# Side-chain requirements for a nanobody against a plasmid stabilization protein

The site on this plasmid stabilization protein posed a mixed chemical problem. A binder had to cover aromatic side chains, satisfy backbone hydrogen-bonding groups along a strand, and accommodate charged residues on a neighbouring helix. All structures and binding effects described here were computed, and none was measured.

Target sequence: MLKYFLHPAAEKELSRIPLKEQGRIIEKLQELCRFSHPLQHQKVIKLGGKEYEEFRLRVGDYRIKFIFRKPSFIFITHVQHRQVGY

Starting nanobody sequence: QVQLQESGGGLVQAGGSLTLSCAVSGLTSSINALGWFRQAPGKEREFVAAIIKILDFTYYTDSVKGRFTISRDNAKNTVFLQMNSLKPEDTAVYYCAAITNTKGAFLLGREDYNYWGQGTQVTVSS

This is the structural model for those sequences.
Amino acid sequence: MLKYFLHPAAEKELSRIPLKEQGRIIEKLQELCRFSHPLQHQKVIKLGGKEYEEFRLRVGDYRIKFIFRKPSFIFITHVQHRQVGY
Amino acid sequence: QVQLQESGGGLVQAGGSLTLSCAVSGLTSSINALGWFRQAPGKEREFVAAIIKILDFTYYTDSVKGRFTISRDNAKNTVFLQMNSLKPEDTAVYYCAAITNTKGAFLLGREDYNYWGQGTQVTVSS
Repeated sequence: MLKYFLHPAAEKELSRIPLKEQGRIIEKLQELCRFSHPLQHQKVIKLGGKEYEEFRLRVGDYRIKFIFRKPSFIFITHVQHRQVGY
Repeated sequence: QVQLQESGGGLVQAGGSLTLSCAVSGLTSSINALGWFRQAPGKEREFVAAIIKILDFTYYTDSVKGRFTISRDNAKNTVFLQMNSLKPEDTAVYYCAAITNTKGAFLLGREDYNYWGQGTQVTVSS
């Protein structure tokens, strides 16, 4: 099963989002963690990257960027609204 | 179960240095992150520094960046806080804390740290 940690910058971004949407994002992250690999989730896509395997999870209007460290760690780097970018 | 024991606290003059140690025992393979918090008299316990074990990622609160360094020795199951250029405002009880077996975790708040040491006093005199 996957486990996630938030980079402090992503933690701050999440805290600025309305509480209802924060809860929805946490629920989707917990749903993602029921898998053994990020690409098993329908809303996850792989992004480019030379140094790390980088991915993005879509939750409504939000995009959650993360790195995957085998075998089970997800490091959340950004939580951003779609109209801000990525 | 995880047990945490801090040591290395004491009295030091401003500008001085001190190294805190946290001995970690018990089910140490379950630990995902280790951190240091501090509590000054009359204040809430606040985040100082953390290390995520598998990522070797370190993070520091702004007031200690460049002065404090968190590190660990895997062979001895020990985490350290090297404190340089100490100031009177660094005076506090310093706590070692650990995050174990969780689906997700926040580093900056104390709520996800589920094991704590008893604390070690650091006093910085002017």

Residues are numbered sequentially along each chain, without an antibody numbering scheme. In the starting model, the binder's CDR2 lay over target Phe73 and Phe75, while CDR3 paired with the target backbone at Tyr4 and Leu6 and reached the helix at Glu11. All three CDRs met target Phe5. Each variant was made from the best design so far, called the baseline, and compared with it. Mutations always refer to the binder.

## 1. Leu55→Ile + Gly109→Pro

This variant ranked far worse. In the baseline, Leu55 rested against target Arg69 and Phe75, and Gly109 grazed Glu11. No reliable bound arrangement emerged for the variant. Isoleucine branches closer to the backbone and proline restricts the loop, so either could have spoiled the fit.

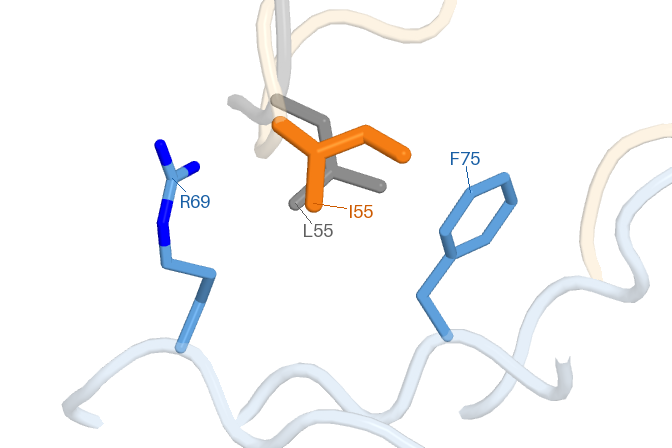
Leu55→Ile laid onto the earlier design's pose near target Arg69 and Phe75, with the old side chain gray, the new one orange and target residues blue. Dashes in these pictures mark polar contacts in a single prediction; only those that persist from model to model count as bonds in the text.

## 2. Phe57→Trp

The predicted effect was negative. Phe57 had fitted against target His7, Pro8 and Phe75, whereas the tryptophan variant could not be placed with confidence. The larger ring may have been too bulky for this spot.

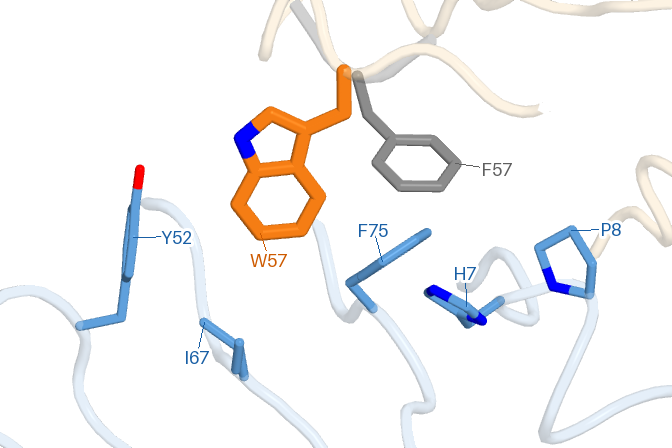
Phe57→Trp with target His7, Pro8, Tyr52, Ile67 and Phe75.

## 3. Lys103→Ser

Predicted binding was essentially unchanged, and the baseline stood. Both residues made the same backbone-to-backbone hydrogen bond with target Tyr4, an interaction that did not need the long, charged side chain.

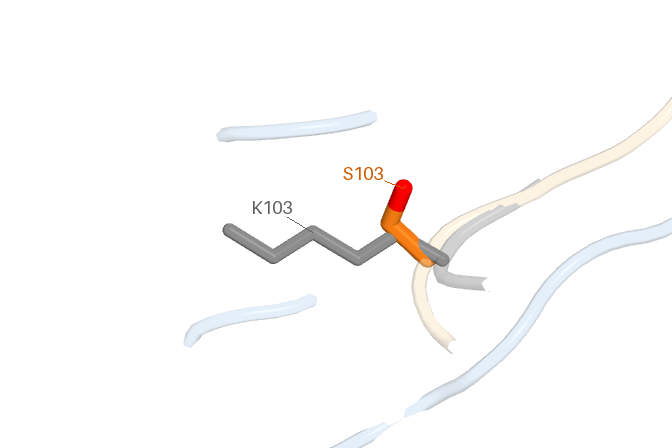
Lys103→Ser, with no target residue close enough to be drawn.

## 4. Ile54→Val + Gly109→Asn

The pair ranked about level with the baseline and was not kept. Valine preserved the contact of Ile54 with target Phe73 despite being a carbon smaller. Asparagine, like glycine, only brushed Glu11.

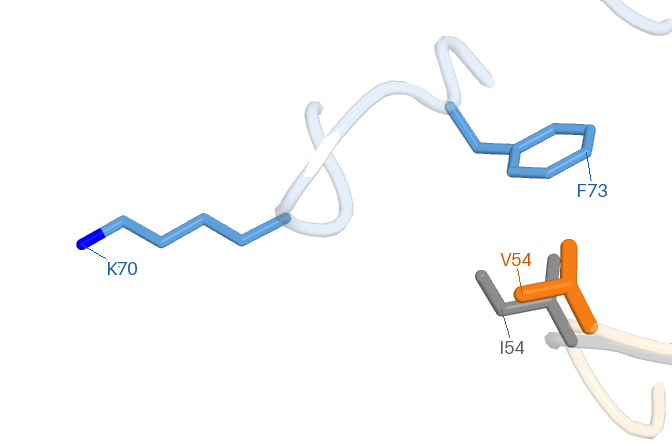
Ile54→Val with target Lys70 and Phe73.

## 5. Ile52→Tyr + Thr102→Trp

This variant came out far behind in the prediction. Ile52 had touched both Phe5 and Phe75 of the target, while Thr102 in CDR3 had only skimmed Lys3. The new binding geometry was uncertain. Crowding by tyrosine at the aromatic patch was plausible, but could not be separated from the effect of tryptophan.

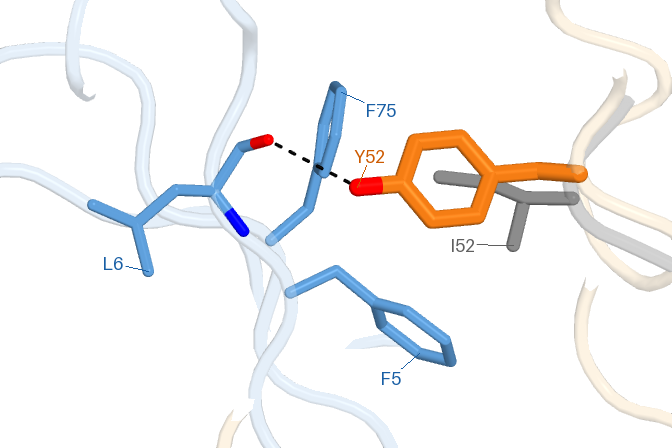
Ile52→Tyr with target Phe5, Leu6 and Phe75.

## 6. Asn32→Phe + Phe57→Ser

Predicted binding was greatly reduced. Asn32 in CDR1 had lain against target Phe5, and Phe57 had covered His7, Pro8 and Phe75. No dependable complex was obtained. Adding a ring at the first site, removing one at the second, or both could have been responsible.

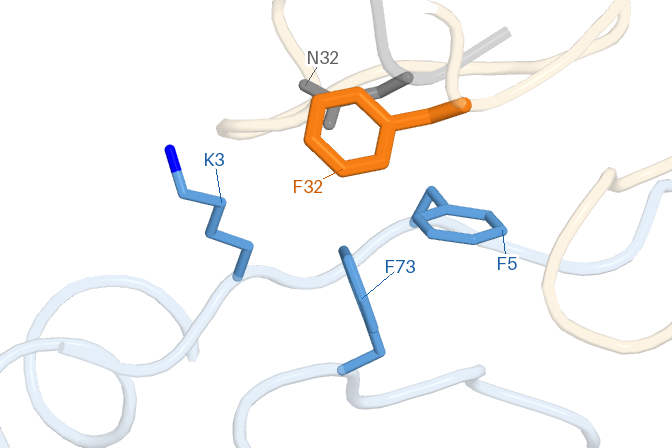
Asn32→Phe with target Lys3, Phe5 and Phe73.

## 7. Asn32→Asp

This mutation was predicted to strengthen binding, and the variant became the baseline. Aspartate kept the contact with target Phe5 and added a salt bridge to Lys3. Because it is nearly the same shape as asparagine, it probably supplied a complementary charge without disturbing the fit. Elsewhere, binder Tyr59 gained a hydrogen bond to target Lys12.

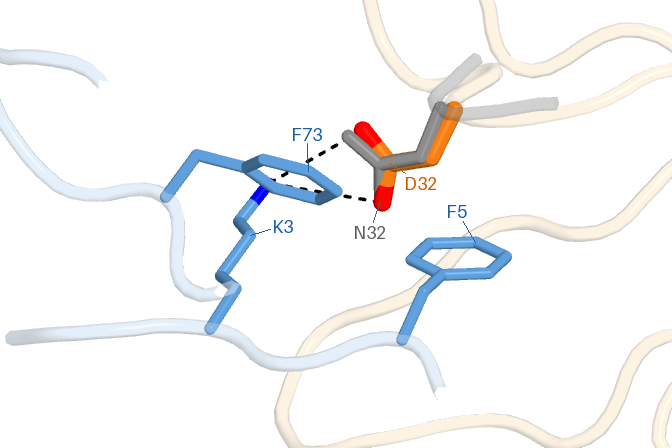
Asn32→Asp with target Lys3, Phe5 and Phe73.

## 8. Ile31→Val + Ala105→Gly

The variant came out ahead in the prediction, and both mutations were carried forward. Neither residue at position 31 made a lasting target contact. Gly105 lost alanine's contact with target Phe5 but retained the backbone hydrogen bonds to Tyr4 and Leu6. Glycine may have let the loop settle more easily against the strand, although the contacts did not explain the gain or assign it to either mutation.

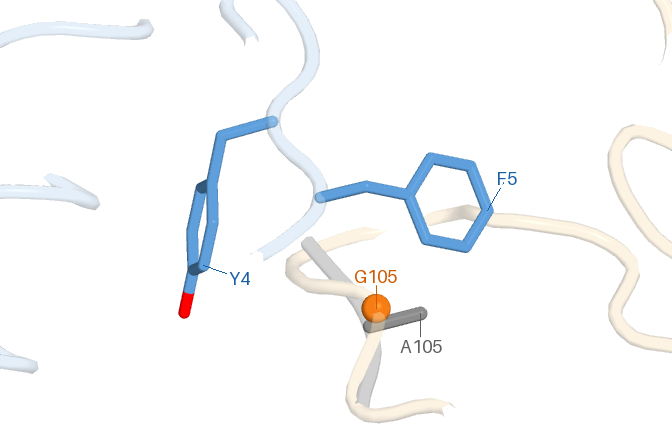
Ala105→Gly with target Tyr4 and Phe5.

## 9. Thr102→Pro + Gly109→Arg

The predicted effect was roughly neutral, so neither mutation was adopted. Thr102 had no persistent contact in this baseline, and proline only grazed target Lys3, against which binder Asp32 now also nestled. Arg109 remained in marginal contact with Glu11, forming no salt bridge despite the opposite charges.

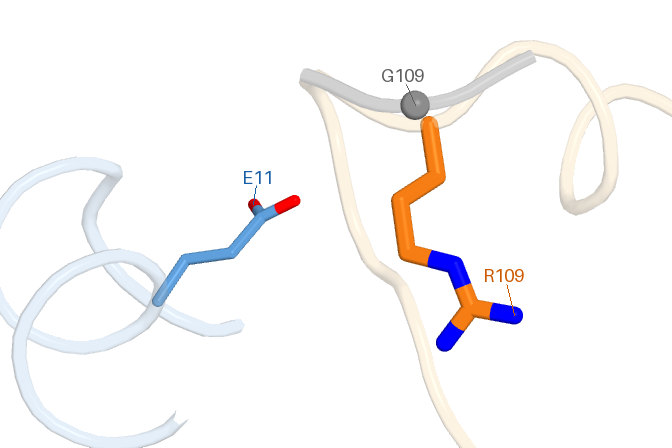
Gly109→Arg with target Glu11.

## 10. Lys103→Ser + Asp112→Ser

This pair ranked better and became the baseline. Lys103 by now only brushed target Tyr4, and serine made similarly faint contacts with Tyr4, Gln30 and Cys33. Position 112 had no stable target contact before or after, but the backbone of binder Gly109 gained a hydrogen bond to Glu11.

Lys103→Ser alone had been neutral in variant 3, which hinted that removing Asp112 helped, perhaps by altering the loop's shape or charge. That comparison used a different baseline, so the credit remained uncertain.

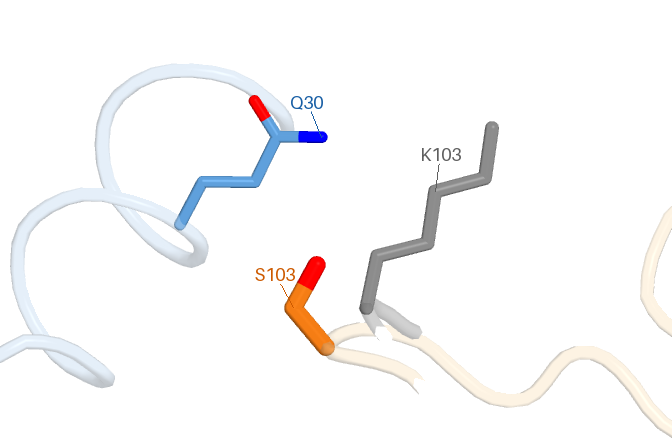
Lys103→Ser with target Gln30.

## 11. Gly105→Arg

The mutation was predicted to weaken binding and was discarded. Arginine lay against target Tyr4 and Phe5 and kept the backbone hydrogen bond to Leu6, but the one to Tyr4 disappeared. The large side chain probably disturbed the close strand pairing, at a cost its new contacts did not repay.

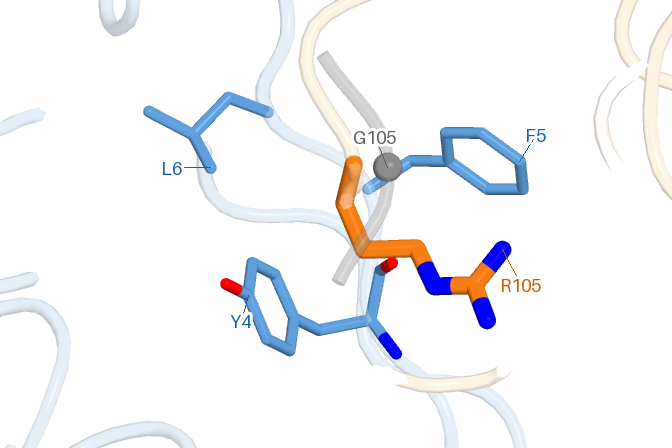
Gly105→Arg with target Tyr4, Phe5 and Leu6.

## 12. Phe57→Ser + Gly105→Pro

The variant fell behind the baseline in the prediction. Ser57 gave up the contacts with target His7, Pro8 and Phe75. Pro105 touched Tyr4 and Leu6 and kept the backbone hydrogen bond to Leu6, but lost the one to Tyr4, consistent with proline's lack of an amide hydrogen.

Binder Ile52 and Tyr59 picked up contacts with target Phe73 and Phe75, respectively, while the hydrogen bonds from Tyr59 to Lys12 and Gly109 to Glu11 vanished. Either mutation could have contributed to the decline.

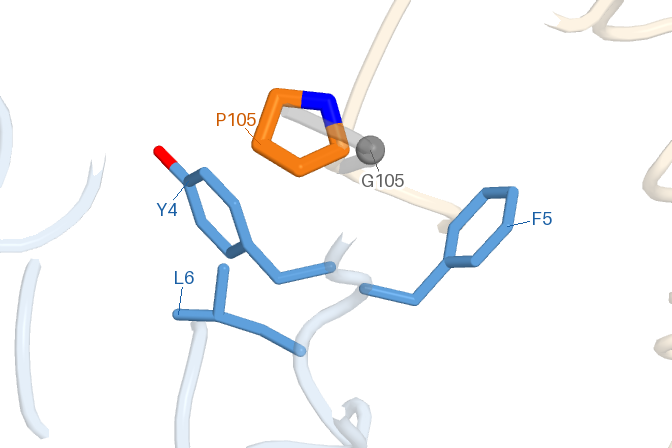
Gly105→Pro with target Tyr4, Phe5 and Leu6.

## 13. Tyr59→Leu + Leu107→Trp

The predicted effect was strongly negative. Tyr59 had rested on target Pro8 and hydrogen-bonded to Lys12. Leu107 had contacted Phe5 and Pro8, with its backbone bonded to Glu11. The variant had no trustworthy placement. Leucine lacks tyrosine's hydroxyl and tryptophan may have crowded the interface, but neither explanation was isolated.

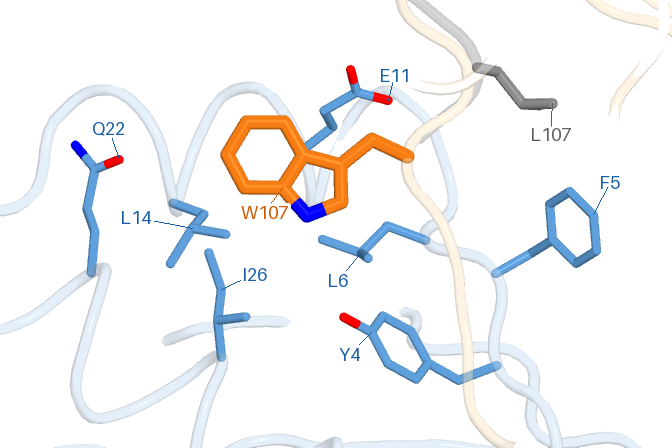
Leu107→Trp laid onto the earlier design's pose, with target Tyr4, Phe5, Leu6, Glu11, Leu14, Gln22 and Ile26.

## 14. Ile54→Ser + Ile99→Trp

Predicted binding was reduced. Ser54 still touched target Phe73 and Trp99 still touched Phe5, but their surroundings shifted. Binder Asn101 gained contact with Phe5 and a hydrogen bond to the Tyr4 backbone, and the Ser103 backbone bonded to Gln30.

In exchange, binder Ala33 lost Phe5, Tyr59 lost its bond to Lys12, and Gly105 lost its backbone bond to Tyr4. Tryptophan may have displaced its neighbours, while serine offered Phe73 less nonpolar surface.

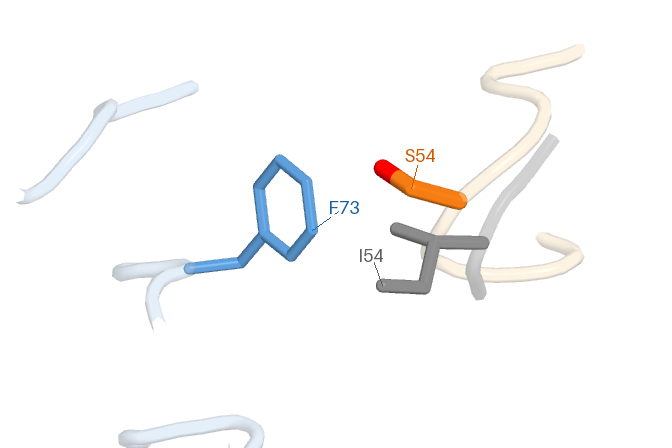
Ile54→Ser with target Phe73.

## 15. Ser103→Arg

This variant ranked about the same, and serine was retained. Arginine skimmed target Tyr4 and Gln30 and lost serine's faint contact with Cys33. Together with variant 3, this suggested a peripheral position that accepted either a small polar side chain or a long basic one.

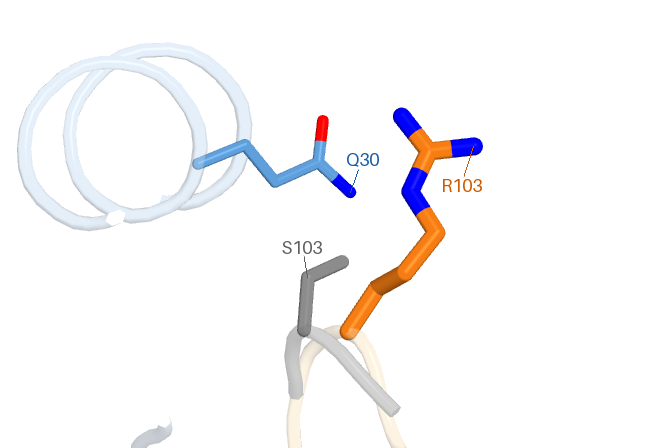
Ser103→Arg with target Gln30.

## 16. Ile52→Asp + Ser103→Asp

The pair was predicted to weaken binding sharply. Ile52 had contacted target Phe5 and Phe75, whereas Ser103 had only glancing contacts with Tyr4, Gln30 and Cys33. No convincing bound structure resulted. Burying a carboxylate against the phenylalanines was the likelier penalty, although Asp103 was never tested alone.

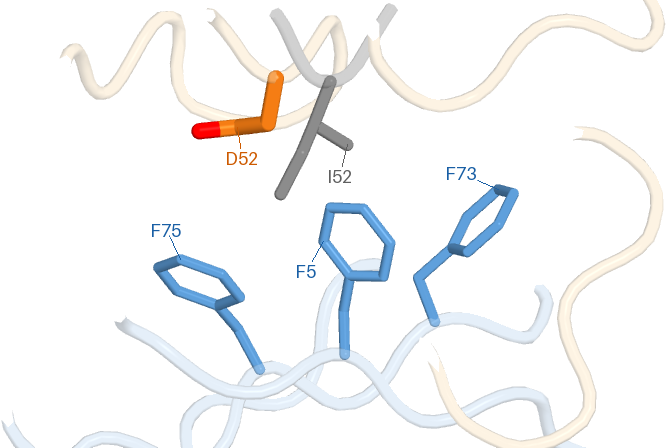
Ile52→Asp with target Phe5, Phe73 and Phe75.

## The resulting design and what the target favored

The best design was variant 10, which carried Ile31→Val + Asn32→Asp + Lys103→Ser + Ala105→Gly + Asp112→Ser. It ranked far better than the start, and its interface was predicted with moderate confidence.

Final sequence: QVQLQESGGGLVQAGGSLTLSCAVSGLTSSVDALGWFRQAPGKEREFVAAIIKILDFTYYTDSVKGRFTISRDNAKNTVFLQMNSLKPEDTAVYYCAAITNTSGGFLLGRESYNYWGQGTQVTVSS

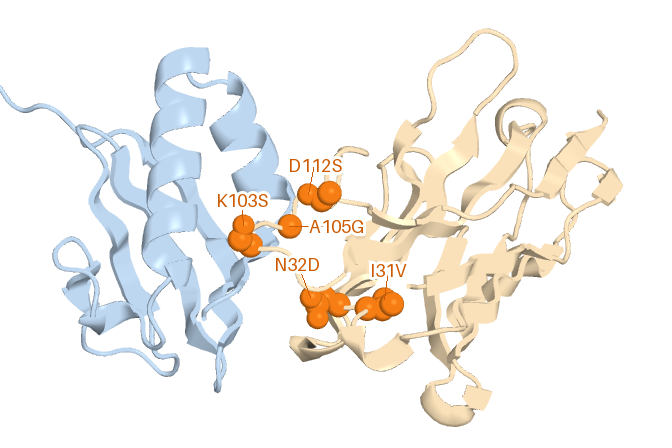
The whole final complex, with the target pale blue, the binder pale orange and side chains that differ from the start as orange spheres.

The predictions favored moderately sized nonpolar side chains over the target's aromatic patch. Binder Ala33, Ile52, Ile99 and Leu107 surrounded Phe5, while Ile52, Ile54, Leu55 and Phe57 covered Phe73 and Phe75. Binder Phe106, never varied, reached target Leu6, Glu11, Leu14 and Ile26.

The favored polar features were an aspartate at binder position 32 facing target Lys3, and a tiny residue at 105 pairing with the backbone of Tyr4 and Leu6. At the helix, binder Tyr59 bonded to Lys12, and the backbone of residues 107 to 109 engaged Glu11. Position 103 accepted serine, lysine or arginine, and 109 appeared to tolerate asparagine or arginine.

The clearest changes to avoid were tryptophan at 57 and arginine at 105. Paired mutations also argued, less directly, against proline at 105 or 109, extra bulk at 32, 52, 99 or 107, and polar replacements at 52, 54 or 57. Overall, the predictions favored preserving the nonpolar fit and strand pairing while matching the charge of target Lys3.